Interviewer: What chemical problem does this site on bacterial 6,7-dimethyl-8-ribityllumazine synthase pose?

Designer: Its helices and strand present nonpolar side chains among charged ones, so a binder must cover the former while accommodating the latter. All structures and binding changes here are computed predictions, not measurements.

Interviewer: The target sequence is: MAKVLQGRPRGEGVRVGIACARFNEFITKELLRGCVDELERHGVLPEAITVAWVPGSWELPLVCERLAASEAIDAVIALGCVIRGATAHFDYVAGEAAKGVAAASARTGKPVIFGVLTTDTIEQAVERAGTKAGNKGRDAAVAALEMVDLLEDLPE

The starting minibinder, our first template, is: GDLIEDDPNDPNKLSISYVIFDNLEQFYEFLRDLFKLQKENPEIKMDVYSGPRKDGKGMVLILKILKDLMSEEDVEKAKELIREILKKYQ

Folding the sequences together gives this model.
């Protein structure tokens, strides 16, 4: 049986920055709610969570990099919602946001989690924001804590 | 590795928790392949997360397959397609 390295989502002592996009706010506010609740359930203290609202997913990389550059933050989570038909340049916005968040992570040396819903329809986004298909904000919180733990254990 | 296993942190998912890329360009190409896979196979539900390698020389990726949102047949299809993409970067 192969040995698998995976992080454990332990939040004690972890300080988290969250950048949350207002575009499609009905959905992104629920991503944020799930994200914060999940972080707290894993031991992240409320005072260790910093939230910054931005206009849309296009603006996420800039704010994520500023949060990640802070010595007071261990991991960053980007939350947003990009829906094909509702966003004029869906593939472009989704792709550039993802690339920008990854670049911010690489430049700062900290996990920056891409917790942005990219769906074909608003119904699919609603399903992933706390209804029958879970909450991507909760999943992003778990992923952030997993990455913090995993990166500590990775061989160099 | 080639490790697509049950996610120990969520029984409703499969996880590829350890895919290493040597540089951002290679990582971006992988993301592009995944977006294309999802566009061509809308029944496949997956999330992608990443972070920097500790040595500063690239990226680590976690890919999660949301098996509770998919049939067993579609889960196996997703595993095969993702393995094919991964071969391009090994």
């Amino acid at each position: 049986m192969a040995k698998v390295l995976q992080g454990r989502p332990r939040g004690e002592g972890v300080r988290v920055g969250i950048a949350c996009a207002r575009f499609n706010e009905f959905i992104t506010k629920e991503l944020l709610r799930g994200c914060v609740d999940e972080l707290e359930r894993h031991g992240v203290l409320p005072e260790a969570i910093t939230v910054a609202w931005v206009p849309g997913s296009w603006e996420l990389p800039l704010v994520c990099e500023r949060l990640a550059a802070s010595e007071a933050i261990d991991a960053v989570i980007a939350l947003g919602c990009v829906i094909r038909g509702a966003t004029a340049h869906f593939d472009y916005v989704a792709g550039e946001a993802a690339k920008g968040v990854a670049a911010a992570s690489a430049r700062t040396g900290k996990p920056v989690i891409f917790g942005v819903l990219t769906t074909d329809t608003i119904e699919q986004a609603v399903e992933r924001a706390g209804t029958k298909a879970g909450n991507k904000g909760r999943d992003a919180a778990v992923a952030a804590l997993e990455m913090v733990d995993l990166l500590e254990d990775l061989p160099e | 590795g080639d490790l697509i296993e049950d996610d120990p942190n969520d029984p409703n998912k499969l996880s590829i928790s350890y895919v290493i890329f040597d540089n951002l360009e290679q990582f971006y190409e992988f993301l592009r392949d995944l977006f294309k896979l999802q566009k061509e196979n809308p029944e496949i539900k997956m999330d992608v997360y990443s972070g920097p390698r500790k040595d500063g020389k690239g990226m680590v990726l976690i890919l999660k397959i949301l098996k509770d949102l998919m049939s067993e047949e579609d889960v196996e299809k997703a595993k095969e397609l993702i393995r094919e993409i991964l071969k391009k970067y090994q």

Does Asp47Glu leave the binder's affinity intact?

Designer: No, predicted affinity drops. Binder Asp47 forms salt bridges with target Arg128 and Lys136, near target Asp139. The mutant cannot be placed reliably; glutamate keeps the charge, so its extra length may be the problem.

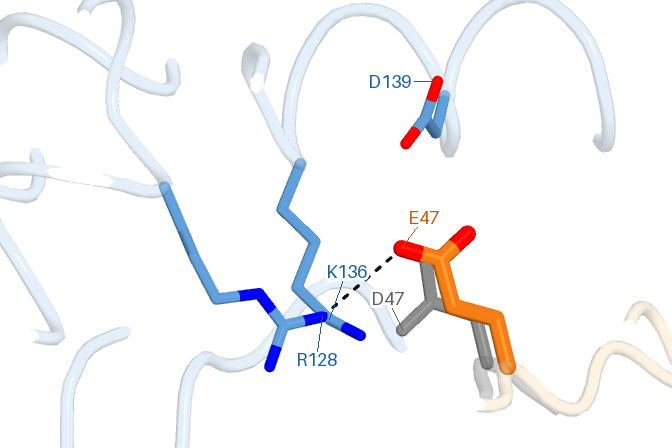
Asp47Glu, with the old side chain gray, the new one orange, and target Arg128, Lys136 and Asp139 blue. The close-ups each come from a single predicted structure, whose polar contacts are dashed; the text counts only contacts that most of the models share.

Interviewer: Would you estimate that Leu3Asp/Tyr49Arg/Lys54Glu strengthens, weakens or preserves binding?

Designer: Weakens it greatly, by this estimate, leaving no dependable pose. Charge replaces a ring lying against target Ile113 and Ala143, and binder Lys54, paired with target Glu156, turns acidic. Either could hurt.

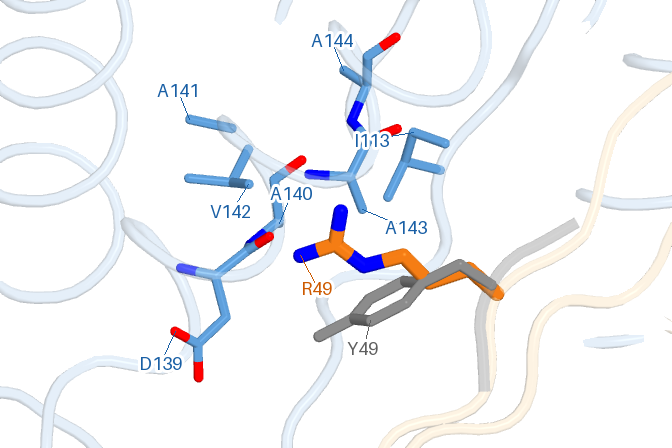
Tyr49Arg, overlaid on the template's pose, near target Ile113, Asp139 and Ala143.

Interviewer: Does Asn9Asp cost us anything?

Designer: Yes, much predicted binding is lost, and the docking becomes uncertain. Binder loop residue Asn9 hydrogen-bonds to the target's Gly7 backbone and Glu146. Aspartate lacks the amide donor and probably repels that glutamate.

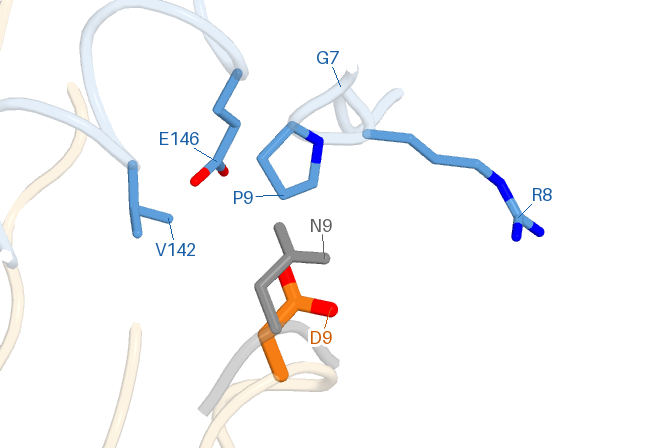
Asn9Asp near target Gly7, Pro9 and Glu146.

Interviewer: Is affinity intact after Arg53Tyr?

Designer: Predicted affinity actually increases, making this the template. The arginine, on binder strand 3, had no consistent partner, whereas tyrosine rests against target Leu154, plausibly burying nonpolar surface. Binder Pro52 also gains target Pro111 and Leu151.

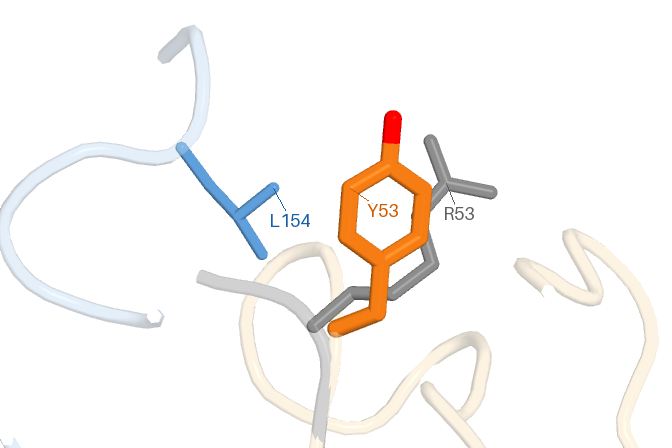
Arg53Tyr beside target Leu154.

Interviewer: What is your estimate for Gly51Ala?

Designer: Binding weakens, by this estimate. Glycine hardly reaches the target, while alanine meets its Pro111, Met147 and Leu151. Binder Pro52 trades target Pro111 for Ser105. These contacts do not clearly explain the drop.

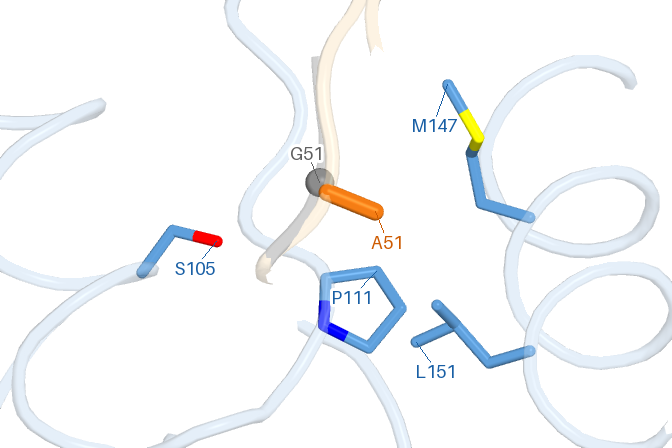
Gly51Ala near target Ser105, Pro111, Met147 and Leu151.

Interviewer: Is there a cost to Ser15Leu/Ser17Phe/Pro52Tyr?

Designer: Yes, a large predicted one, with no trustworthy placement. Binder Pro52 fits against target Gly109, Lys110, Pro111 and Leu151, while both serines only graze the target. Any of the bulkier replacements might crowd the interface.

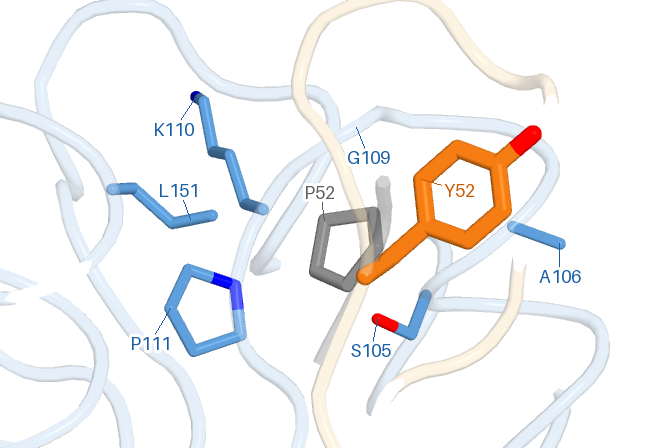
Pro52Tyr near target Gly109, Lys110, Pro111 and Leu151.

Interviewer: Does Glu5Arg/Gly51Ala/Asp68Pro leave affinity intact?

Designer: Modelled affinity actually rises, and all three join the template. Binder Ala51 again meets target Pro111, Met147 and Leu151, and binder Tyr18 gains a hydrogen bond to target Gln6. Alanine alone hurt, so one or both loop mutations presumably help indirectly, as neither holds a target contact.

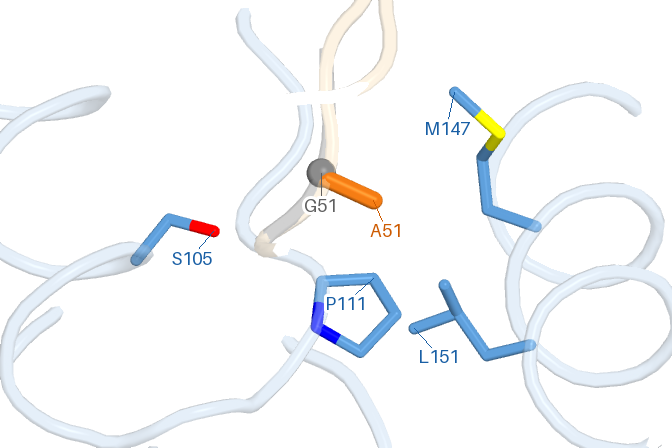
Gly51Ala in the triple mutant, near target Pro111, Met147 and Leu151.

Interviewer: Does Phe27Leu/Leu31Arg/Tyr53Pro strengthen, weaken or preserve binding?

Designer: It weakens predicted binding sharply, leaving the pose unresolved. On binder helix 1, Phe27 covers target Ala102 and Leu31 brushes it, an unpromising place for charge. Proline removes the ring against target Leu154 and may distort the strand.

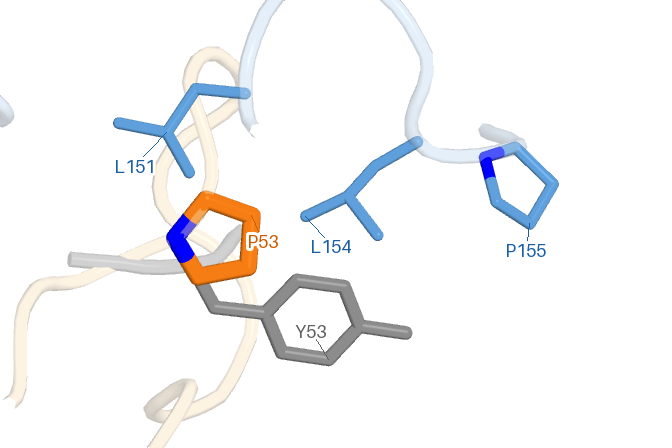
Tyr53Pro near target Leu151, Leu154 and Pro155.

Interviewer: Does Glu72Lys cost any binding?

Designer: Yes, a great deal is predicted lost. Neither side chain on binder helix 2 steadily touches the target. Binder Ile62 loses contact with target Glu146, but that hardly explains it.

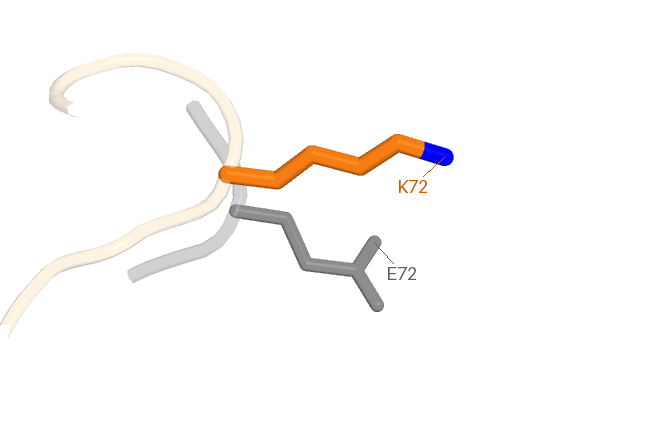
Glu72Lys, with no target residue close enough to draw.

Interviewer: Does affinity hold with Leu24Gln/Ser50Thr/Leu69Ile?

Designer: No, computed affinity falls steeply, without a reliable complex. Binder Leu24 and Leu69 lie against target Ala106 and Ala133, respectively, and binder Ser50 skims target Met147. Glutamine's polarity or the new beta branches could be responsible.

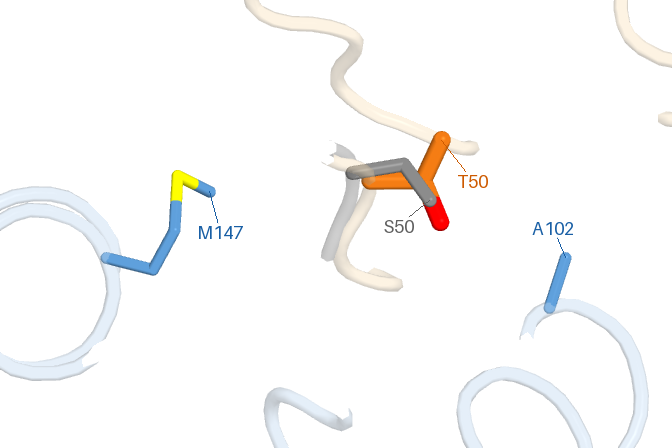
Ser50Thr near target Ala102 and Met147.

Interviewer: What do you expect from Leu3Pro/Ser15Ala/Ile62Asn?

Designer: Stronger binding, by this estimate, so it becomes the template. On binder strand 4, asparagine only brushes target Glu146 and Met147, where isoleucine packed. The other two positions have no regular partners, while binder Asn9 gains a hydrogen bond to the target's Gly7 backbone. No single mutation can take credit.

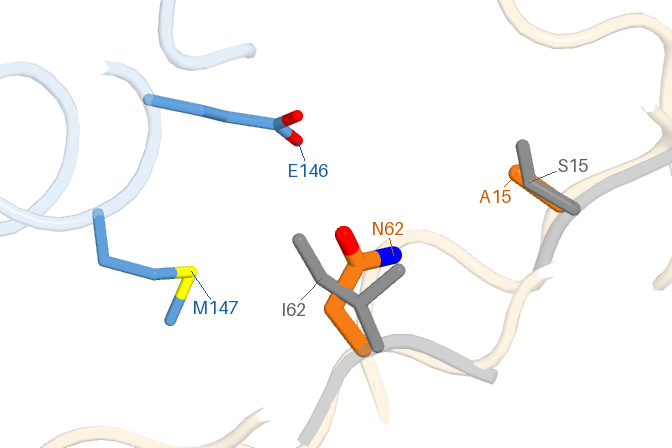
Ile62Asn and Ser15Ala with target Glu146 and Met147.

Interviewer: Do we lose anything with Ala51Ile/Asn62Glu/Leu66Glu?

Designer: Yes, predicted binding falls heavily, and no convincing pose remains. Isoleucine may overfill alanine's space among target Pro111, Met147 and Leu151, while binder Glu62 would put negative charge beside target Glu146.

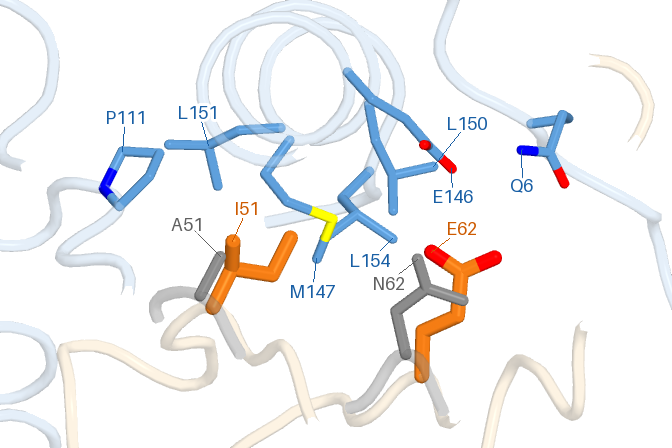
Ala51Ile and Asn62Glu near target Pro111, Glu146, Met147 and Leu151.

Interviewer: Does Tyr28Met/Phe35Thr/Tyr49Ile leave affinity intact?

Designer: No, predicted affinity plunges, and placement is uncertain. The three rings cover the target's Lys99 and Ala103, its Ala98, and its Ile113 and Ala143, respectively. Smaller side chains probably cover less, though their separate effects are unknown.

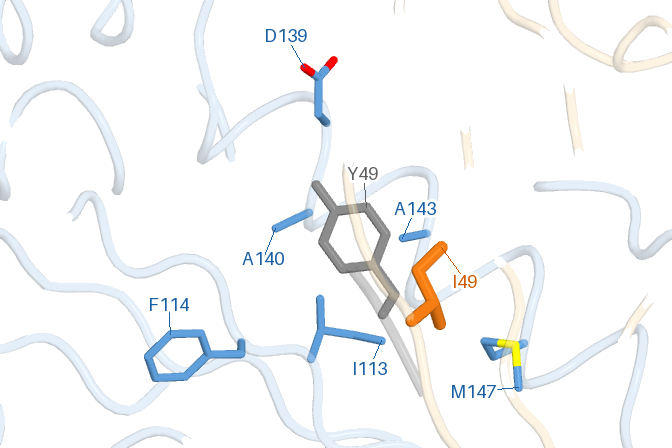
Tyr49Ile near target Ile113, Phe114 and Ala143.

Interviewer: Which way would Leu31Phe/Asp47Glu/Leu69Arg move binding?

Designer: Far downward, by this estimate, with no settled pose. It repeats the unfavorable lengthening beside target Arg128 and Lys136, and adds bulk near target Ala102 and charge near target Ala133, which may compound the loss.

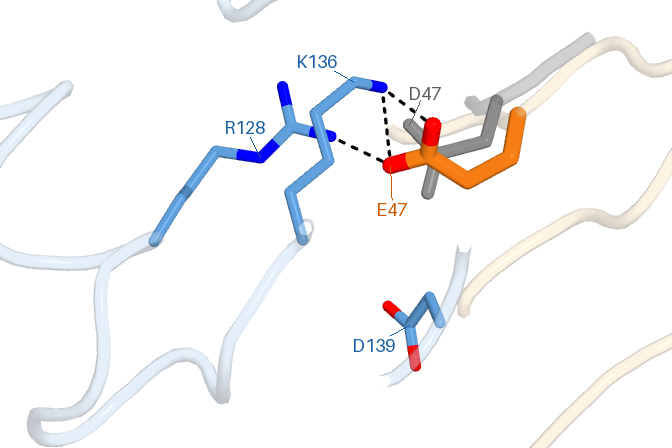
Asp47Glu in the triple mutant, near target Arg128, Lys136 and Asp139.

Interviewer: Does Tyr49Phe cost us anything?

Designer: Yes, the predicted loss is large. The ring still meets target Ile113 and Ala143, and binder Phe35 even gains target Gly95. The hydroxyl apparently matters, but the contacts do not show why.

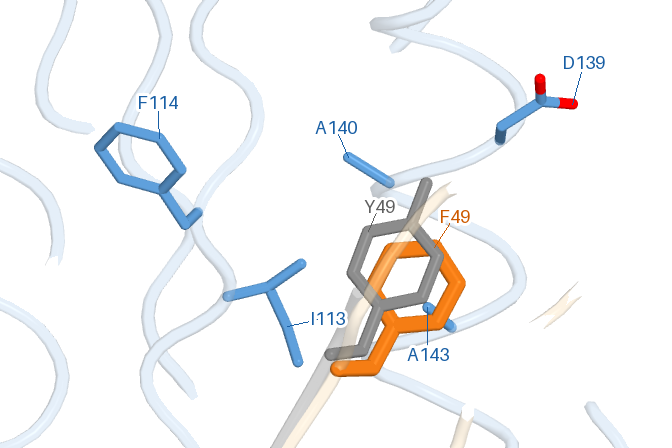
Tyr49Phe near target Ile113, Asp139 and Ala143.

Interviewer: Is affinity preserved with Pro8Asn/Ala51Leu/Leu66Gln?

Designer: No, modelled affinity drops sharply, and the docking is unreliable. Leucine, like isoleucine, may be too large at binder position 51. Replacing binder Pro8, which leans on target Gln6, could also loosen its loop.

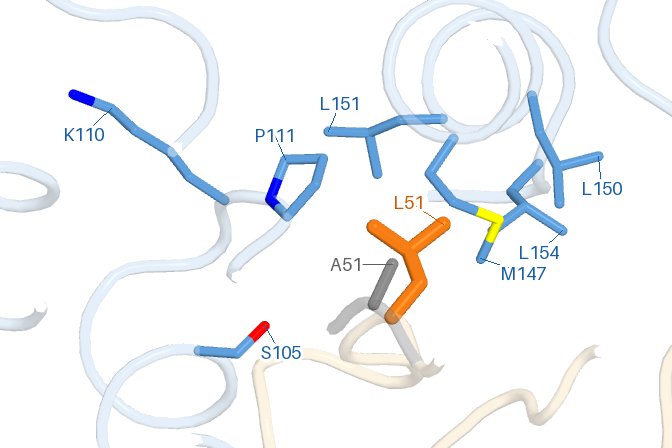
Ala51Leu near target Pro111, Met147 and Leu151.

Interviewer: What is your estimate for Arg5Leu/Ser17Gly/Ala51Gly?

Designer: Much weaker predicted binding. Removing alanine's methyl leaves only glancing contact with target Pro111 and Met147, and binder Tyr18 loses its hydrogen bond to target Gln6. Glycine served at position 51 earlier, so the other mutations or the changed template probably matter.

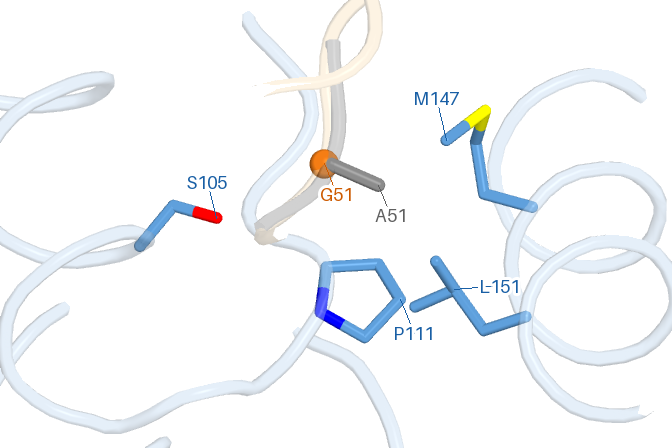
Ala51Gly near target Ser105, Pro111, Met147 and Leu151.

Interviewer: Does Tyr18Phe/Pro52Lys/Leu66Arg carry a cost?

Designer: Yes, a heavy predicted one, with no credible pose. Binder Tyr18 hydrogen-bonds to the target's Gln6, Glu146 and Gly7 backbone, and phenylalanine lacks its hydroxyl. The lysine and arginine might also repel target Lys110 and Arg128.

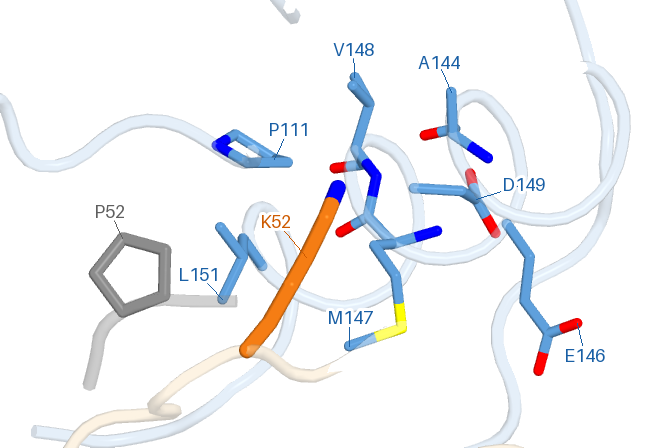
Pro52Lys, overlaid on the template's pose, near target Pro111, Met147 and Leu151.

Interviewer: Which design comes out best overall?

Designer: The one carrying Leu3Pro/Glu5Arg/Ser15Ala/Gly51Ala/Arg53Tyr/Ile62Asn/Asp68Pro, predicted to bind far better than the start, with a confidently modelled interface: GDPIRDDPNDPNKLAISYVIFDNLEQFYEFLRDLFKLQKENPEIKMDVYSAPYKDGKGMVLNLKILKPLMSEEDVEKAKELIREILKKYQ

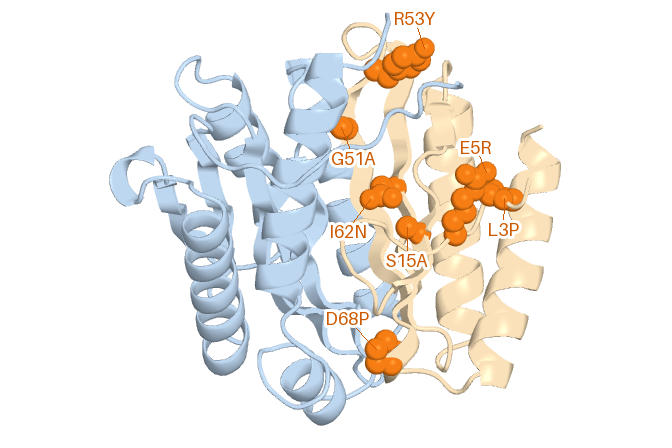
The final complex, target pale blue and binder pale orange, with side chains that differ from the start as orange spheres.

Interviewer: What does this target want from a binder?

Designer: The predictions favor a closely fitted strand 3: short, acidic Asp47 for target Arg128 and Lys136; Tyr49, hydroxyl included, over target Ile113 and Ala143; compact Pro52 by target Leu151; and aromatic Tyr53 on target Leu154. Binder position 51 appears best kept small, with alanine favored only alongside other mutations.

Around that strand, the favored binder keeps Asn9 and Tyr18 hydrogen-bonding to target Gly7 and Glu146. Its Leu24, Phe27, Tyr28 and Phe35 cover the target's alanine-rich helix, and its Lys13, Lys39 and Lys64 pair with target Asp139, Asp91 and Glu146.

Single mutations argue against aspartate at binder position 9, glutamate at 47, phenylalanine at 49 and lysine at 72. Combined mutations suggest, less certainly, avoiding bulk at 51 and 52, charge against nonpolar patches, and loss of the interface's aromatic rings.